Antibody substitutions against a HEPN domain-containing protein

The target was a HEPN domain-containing protein from Methanomicrobiales: MTDYEEIGDRWIKQAVHDLQIAEKNLSIAGFDSAAFYSHQSVEKLLKGLISVSGRSIPRTHDLERLGVLLECPDEILPDLIDLMGDYQTSRYPDMSEVIPCEYYTEAIARDRIRKAQKIFAVLLYPDGSNP

The starting antibody Fv, numbered sequentially along each chain, was: VH: QVQLTESGPGLVAPSQSLSITCTVSGFSLTSFDMHWVRQPPGKGLEWLVVIEYDGSTAYNSALKSRLSISKDNSKSQVFLKMNSLQTDDTAMYYCARGTSMSYWGQGTTLTVSS VL: DIELTQSPATLSVTPGDSVSLSCRASQSVYFLLHWYQQKSHESPRLLIKYISILASGIPSRFSGSGSGTDFTLSINSVETEDFGMYFCQQDQSNPYTFGGGTKLEIK

Folding the sequences together gives this model.
């Protein structure tokens, strides 16, 4: 028997950890890694929330598609799209004209972390406001 | 039907060691994390340890020198061992299932009395 | 250790009232804050996970909110079955810790 709720809990807990790892990489000037973990944290959160709702986790890295499946608020869809590029660009030096360690500046990394933090706040309702 | 049942010796003298067993049914220990949590009479809850679905463990760092956890997946049993018992280890001991501790046993009382 | 401070210690209400219970963490627990109910002589029961997500089978009159260090459990229109102890719990860092609890009792 598949226990989607337990699977989802594992993904959500790992998602929170990945966000913290993104923040730690920012503090040590690991800006490409900070962007990568920003993407990973959001992907895992979306997948975890799908699973907690009783559905199987899609095999995709497409954050926009995951956001649509969860019926995420429109206010975070642009942030999901912006983070989508970081999955490959932050890991693979041949995916762009500029290698990851030169492309990702502190400003870019902070922007990605801010977007990830916003997505977590909106989806988990940390201030008690429901949309 | 998910069921968790703790069993232990009830009464133990100070400085002794004990084992408490959580016997489970309705699910596999290879699919869920298992925790031990205790509650002294009239007091709050204290987390002790987790054994994860894959056998990895994490202990409350304040108690780690006195605790060990293991499990037997084929017998559906989780074991808590405690050394150097003191009177303030007197509590209800619960096992709980899942990353979020969504299912709890009924608990077993341990009294440590000289 | 992350200390969770719950207030008030006791809350006396009449069925039908709406209430809010507070939990404050000594440092950020991010989103890893959960709520439990414990009735007299019973085991704890998970109510809310990850600040705001209702556990399976929990009535919608329960809700959770908060951010970082300040968290609230709300019960809209308290029912007689809701009286008992409420604990917050964090699993951000080892040791995982519980708050001291809020007792919800009939006025």
């Amino acid at each position: 028997m598949t226990d989607y709720e337990e699977i989802g809990d594992r993904w959500i807990k790992q998602a929170v950890h990945d966000l913290q790892i993104a923040e730690k990489n920012l503090s040590i000037a690991g800006f490409d890694s900070a962007a990568f973990y920003s993407h990973q944290s959001v992907e895992k959160l979306l997948k975890g929330l799908i699973s907690v709702s009783g559905r199987s986790i899609p095999r995709t890295h497409d954050l926009e598609r995951l956001g649509v499946l969860l019926e995420c608020p429109d206010e975070i869809l642009p942030d999901l799209i912006d983070l989508m590029g970081d999955y490959q660009t932050s890991r693979y030096p041949d995916m762009s004209e500029v290698i990851p360690c030169e492309y990702y500046t502190e400003a870019i990394a902070r922007d990605r972390i801010r977007k990830a933090q916003k997505i977590f706040a909106v989806l988990l309702y940390p201030d008690g406001s429901n949309p | 039907q998910v069921q968790l049942t703790e069993s232990g010796p009830g009464l133990v003298a100070p400085s002794q060691s004990l084992s408490i067993t959580c016997t489970v049914s309705g699910f596999s220990l290879t699919s869920f994390d298992m925790h031990w949590v205790r509650q002294p009479p009239g007091k709050g809850l204290e987390w002790l340890v987790v054994i994860e679905y894959d056998g990895s463990t994490a202990y409350n760092s304040a108690l780690k020198s006195r605790l060990s956890i293991s499990k037997d997946n084929s017998k559906s049993q989780v074991f808590l061992k405690m050394n150097s018992l003191q009177t303030d280890d007197t509590a209800m001991y619960y096992c709980a299932r899942g990353t979020s501790m969504s299912y709890w046993g009924q608990g077993t009382t341990l009294t440590v009395s000289s | 250790d992350i200390e969770l401070t719950q207030s008030p210690a006791t809350l006396s209400v009449t069925p039908g009232d709406s209430v809010s219970l507070s939990c404050r963490a000594s440092q950020s627990v991010y989103f890893l804050l959960h709520w439990y109910q414990q009735k007299s002589h019973e085991s704890p029961r998970l109510l809310i996970k990850y600040i705001s997500i209702l556990a399976s089978g929990i009535p919608s009159r329960f809700s959770g909110s908060g951010s970082g260090t300040d968290f609230t459990l709300s019960i809209n229109s308290v029912e007689t079955e809701d009286f008992g102890m409420y604990f917050c719990q964090q699993d951000q860092s080892n040791p995982y810790t519980f708050g001291g609890g809020t007792k919800l009792e009939i006025k």

All structures and binding outcomes here were computed, and none was measured in an assay.

The first trial tried S to D at light-chain position 52, in CDR-L2, where the serine hydrogen-bonded to the backbone of target L124. Predicted binding dropped steeply, and the starting design remained the parent. The variant could not be placed reliably on the target. Aspartate cannot donate a hydrogen bond as serine does, which may have mattered.

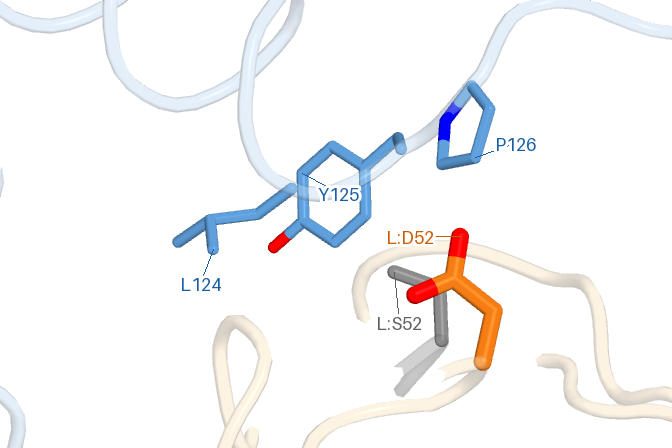
S to D at light-chain position 52, with the old side chain gray, the new one orange, and target L124, Y125 and P126 blue. Only one of the repeated predictions is pictured each time, with dashes for its possible hydrogen bonds; the text follows the consensus of the predictions, so the two can differ.

The next trial replaced the same serine, the partner of target L124, with a positive residue: S to K at light-chain position 52. What came of it was a large decline in modelled binding, and the parent stayed. Again no dependable complex emerged. Since both charges failed, the site probably needed something small.

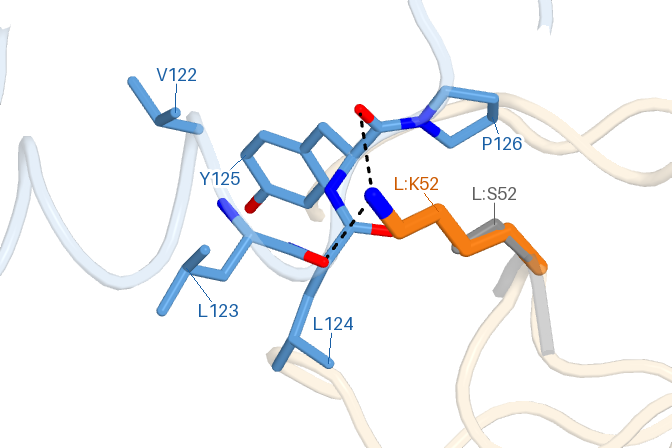
S to K at light-chain position 52, beside target V122 through P126.

Next door, I to M at light-chain position 51 changed a residue that only grazed target L124 and Y125. This was likely a far poorer binder than the parent, and it was dropped. Its placement was uncertain, and the isoleucine's slight contacts did not explain so large a loss.

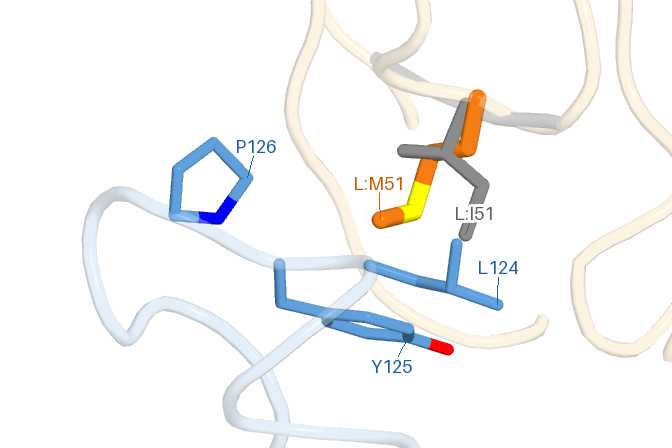
I to M at light-chain position 51, near target L124, Y125 and P126.

In CDR-L1, L to F at light-chain position 32 replaced a leucine resting against target K13 and V16. Against the parent, the prediction came out far worse, so leucine stayed. There was no trustworthy structure to inspect, but a rigid ring may have been too bulky against the target helix.

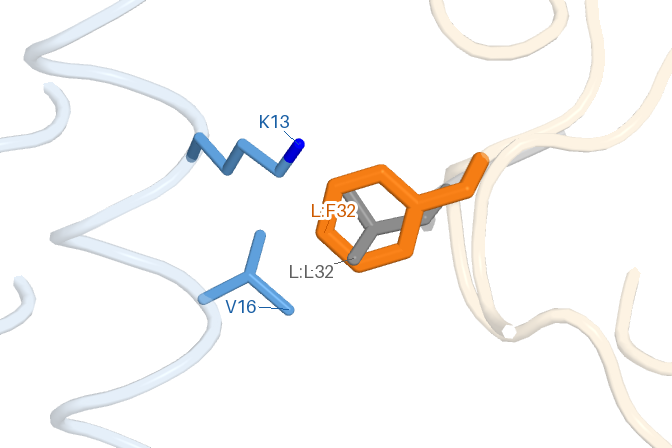
L to F at light-chain position 32, with target K13 and V16.

The following trial tried S to T at heavy-chain position 31, in CDR-H1, where the serine's backbone hydrogen-bonded to target R10. Predicted binding held about steady, and the parent was kept. Threonine made the same bond, as one might expect of a main-chain contact.

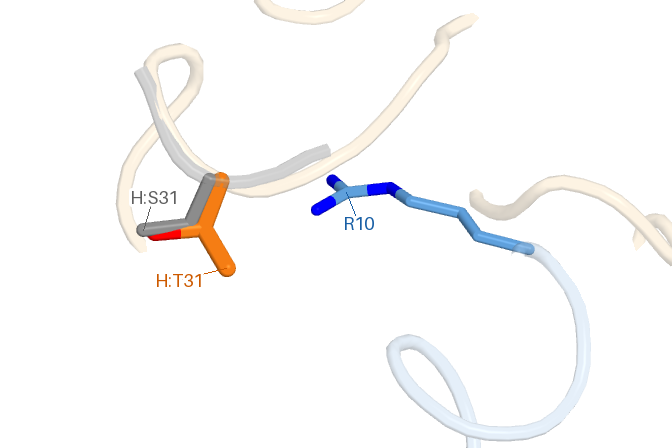
S to T at heavy-chain position 31, with target R10.

Y to S at light-chain position 30 removed a CDR-L1 ring that lay against target V16 and Q20. The result was no real shift in computed binding, and tyrosine was retained. Serine scarcely reached either residue, suggesting that the tyrosine's packing contributed little in this parent.

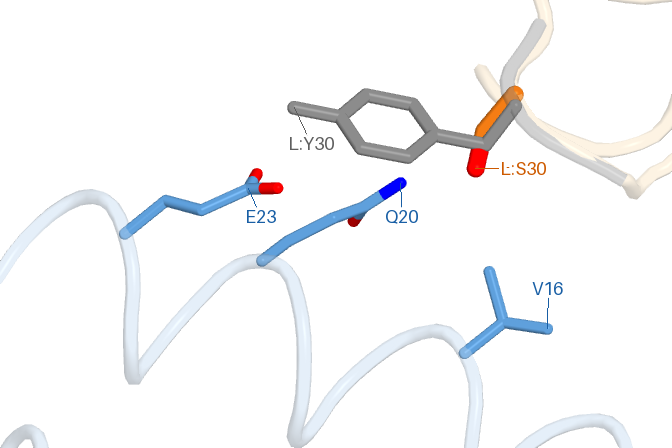
Y to S at light-chain position 30, near target V16, Q20 and E23.

Y to K at light-chain position 50 replaced a CDR-L2 tyrosine that leaned on target D9 and I12 and hydrogen-bonded to the D9 backbone. The model rated it a poorer binder than the parent, and it was set aside. Lysine kept only the contact with target I12. Its charge apparently could not make up for the tyrosine's fit, even beside an aspartate.

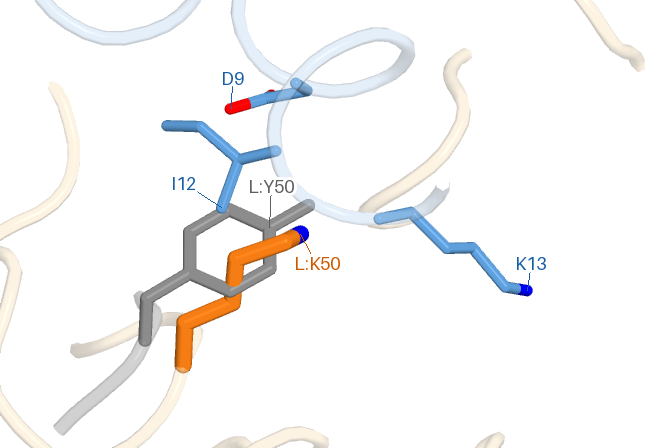
Y to K at light-chain position 50, with target D9, I12 and K13.

F to Y at heavy-chain position 32 added a hydroxyl to a CDR-H1 ring sitting against target D3 and E6. Compared with the parent, the prediction was better, and this became the new parent. Tyrosine preserved the packing and added a hydrogen bond to target D3, while heavy-chain D33 no longer sat close to the like charge of target E6. Both changes plausibly helped on this acidic patch.

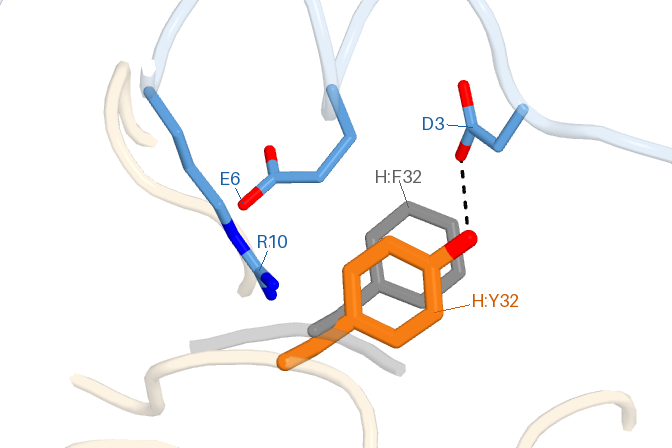
F to Y at heavy-chain position 32, with target D3, E6 and R10.

Two light-chain substitutions were then tried together, S to K at position 52 and D to G at position 91. The serine bonded to the backbone of target L124, and the CDR-L3 aspartate formed a salt bridge with target K13. Modelled binding fell sharply, and neither was kept. No credible binding arrangement was found. The lysine had already been very damaging alone, so the cost of losing the salt bridge could not be separated out.

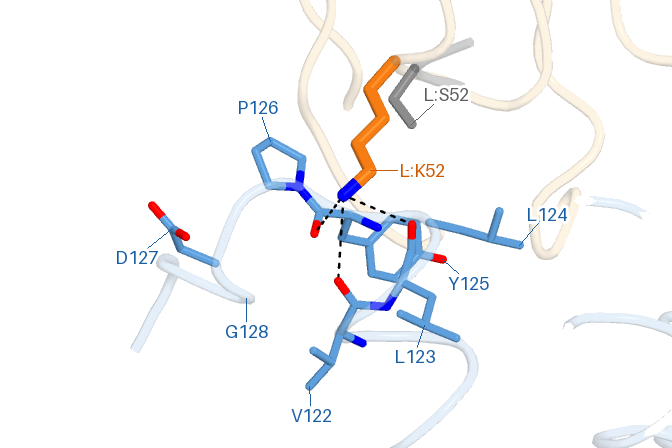
S to K at light-chain position 52, beside target V122 through G128.

Y to N at heavy-chain position 32 exchanged the ring that touched target D3 and E6, and hydrogen-bonded to D3, for a short amide. This brought a decline in predicted binding, so tyrosine stayed. Asparagine merely brushed target E6 and R10, although light-chain Y30 gained contact with target L19. Polarity without the ring's reach seemed insufficient.

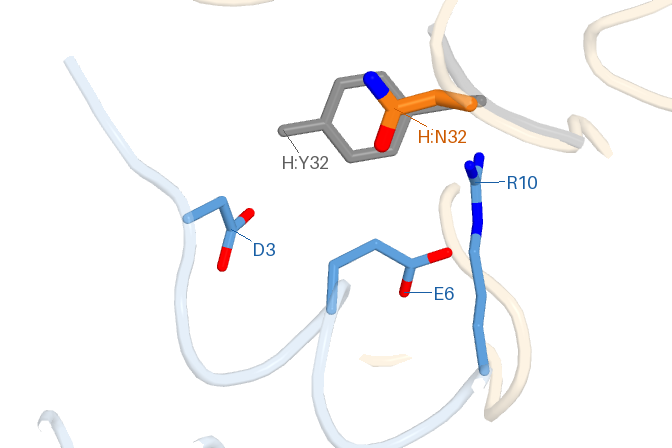
Y to N at heavy-chain position 32, with target D3, E6 and R10.

Another trial paired G to N at heavy-chain position 98, in CDR-H3, with Y to H at light-chain position 50. The glycine hardly met target E6, while the tyrosine contacted target I12 and D9, bonding to the latter's backbone. The pair was expected to bind far more poorly than the parent and was discarded. Asparagine pressed against target E6, and histidine touched target I12 and hydrogen-bonded to D9. However, heavy-chain T99 lost its packing against target D9, and heavy-chain D33 again approached target E6. The fit around CDR-H3 may have been disturbed, though neither substitution could be singled out.

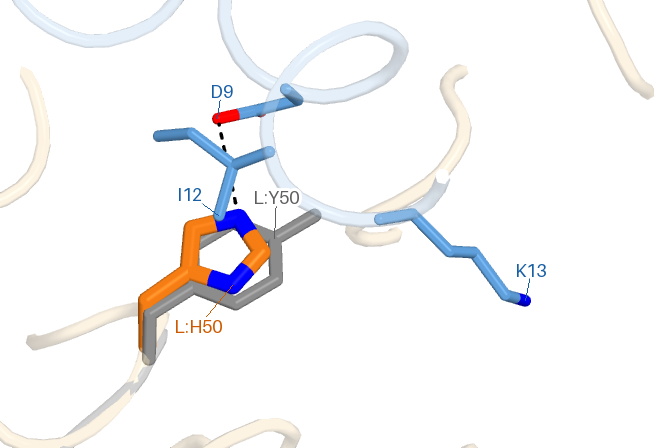
Y to H at light-chain position 50, with target D9, I12 and K13.

Next came Y to F at light-chain position 30 with S to T at light-chain position 56. In the current parent, the tyrosine lay on target Q20 and hydrogen-bonded to target E23, and the serine's backbone bonded to target E5. The prediction was worse than for the parent, which was retained. Phenylalanine still met target Q20, threonine hydrogen-bonded to target E5, and the backbone of light-chain G66 gained a bond to target Y125. Losing the bond to target E23 was a possible cause, but the threonine could also have contributed.

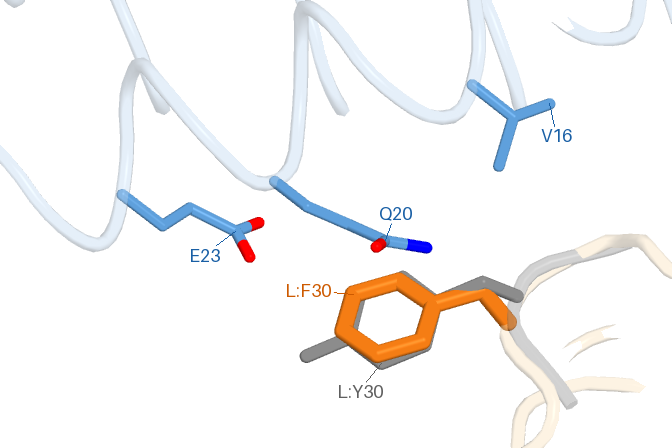
Y to F at light-chain position 30, near target V16, Q20 and E23.

G to D at heavy-chain position 98 was tried on its own, at the glycine that skimmed target E6. Computed binding dropped, and glycine stayed. Aspartate lay against target E6, bringing two negative charges together. Repulsion or crowding probably outweighed the new contacts that heavy-chain S31 and Y32 made around target T2 and D3.

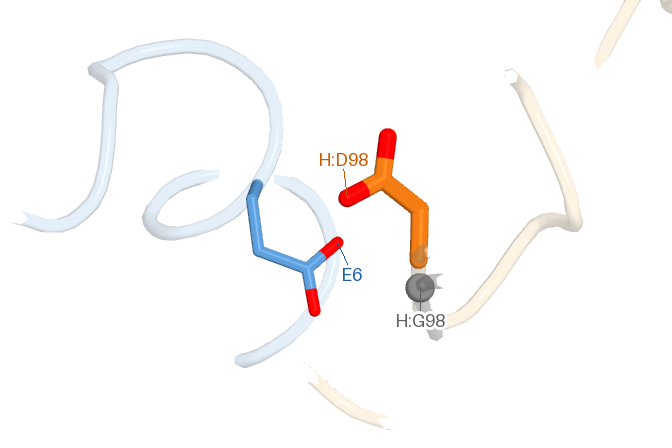
G to D at heavy-chain position 98, with target E6.

F to T at light-chain position 31 was combined with S to T at light-chain position 52. The CDR-L1 phenylalanine covered target V16, F120 and L124, and the serine bonded to the L124 backbone. What followed was a large decline in predicted binding, and the parent stood. The model could not settle on a reliable complex. Uncovering the hydrophobic patch or crowding the serine's site could each have been responsible.

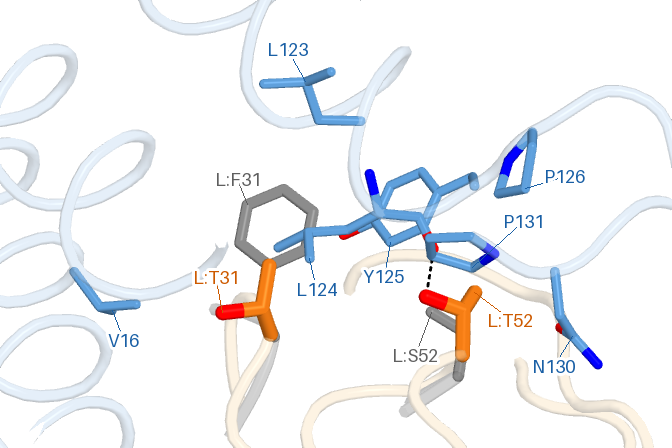
F to T at light-chain position 31 and S to T at light-chain position 52, near target V16 and L123 through P126.

S to D at heavy-chain position 31 put a charge on the residue whose backbone bonded to target R10. This was predicted to be a better binder than the parent, and it was carried forward. Aspartate kept that bond, both it and heavy-chain Y32 now touched target M1, and light-chain Y50 gained a hydrogen bond to target D9. A closer fit at the target's N-terminus may have explained the gain, as no salt bridge to target R10 appeared.

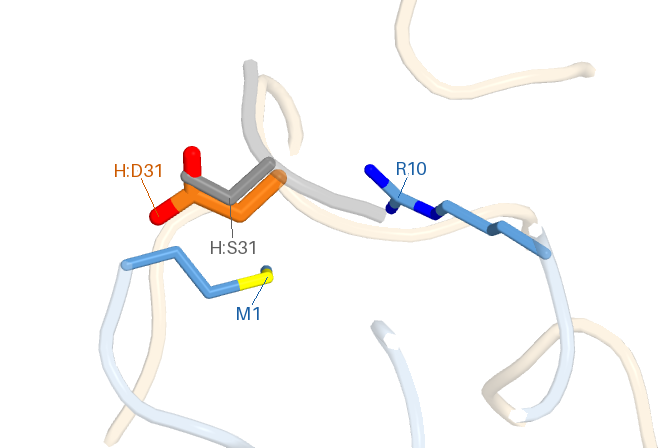
S to D at heavy-chain position 31, with target M1 and R10.

Y to W at light-chain position 30 came with F to Y at light-chain position 31. In this parent, the tyrosine met target Q20 and hydrogen-bonded to target E23, while the phenylalanine rested on target F120, L124 and Y125. Against the parent, the prediction came out better, and both were kept. Tryptophan spread across target V16, L19, Q20 and E23, and the new tyrosine covered target V16, F120 and L124, while light-chain Y50 lost its recently gained bond. Broader aromatic coverage of the helical surface was a likely reason, though neither substitution was tested alone.

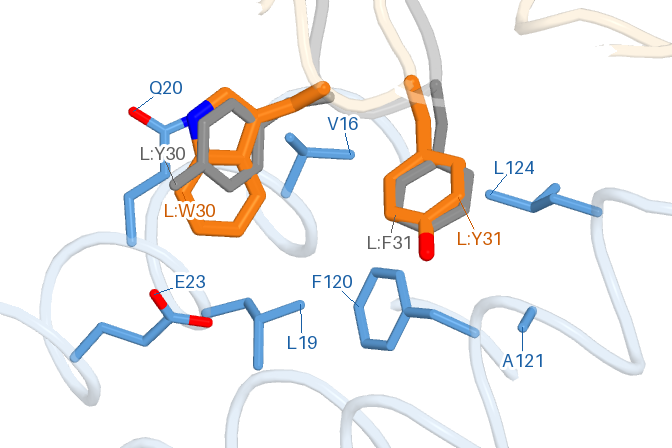
Y to W at light-chain position 30 and F to Y at light-chain position 31, with target V16, L19, Q20, E23, F120 and L124.

The best design overall carried heavy-chain D31 and Y32 with light-chain W30 and Y31. It had a confidently modelled interface and was predicted to bind far better than the start: VH: QVQLTESGPGLVAPSQSLSITCTVSGFSLTDYDMHWVRQPPGKGLEWLVVIEYDGSTAYNSALKSRLSISKDNSKSQVFLKMNSLQTDDTAMYYCARGTSMSYWGQGTTLTVSS VL: DIELTQSPATLSVTPGDSVSLSCRASQSVWYLLHWYQQKSHESPRLLIKYISILASGIPSRFSGSGSGTDFTLSINSVETEDFGMYFCQQDQSNPYTFGGGTKLEIK

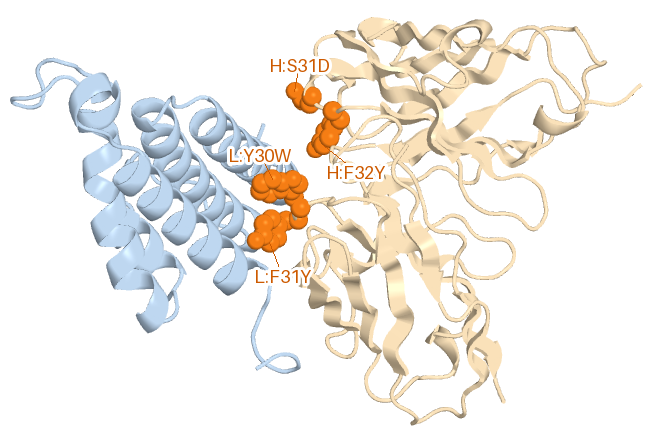
The whole final complex, with the target pale blue, the binder pale orange, and side chains that differ from the start as orange spheres.

Taken together, the predictions favored aromatic side chains on the target's helices, surrounded by well-matched polar groups. Large rings at light-chain positions 30 and 31 covered the surface around target V16 and F120. Tyrosine was preferred at light-chain position 50, against target D9 and I12, and at heavy-chain position 32, against target D3 and E6, in both cases combining packing with a hydrogen bond. Aspartate suited heavy-chain position 31, beside target M1 and R10.

The modelled interface also held salt bridges from heavy-chain R97 to target D3, light-chain K49 to target E5 and D9, and light-chain D91 to target K13. Hydrogen bonds ran from heavy-chain T99 and S100 to target E6 and D9, and from light-chain Q92 and Y96 to target Q20 and K13. None of these binder residues was varied alone.

The predictions favored keeping light-chain L32, I51 and S52 and heavy-chain G98. They argued against a phenylalanine at light-chain position 32, methionine at 51, either charge at 52, a short amide at heavy-chain position 32, and an acid at heavy-chain position 98 facing target E6.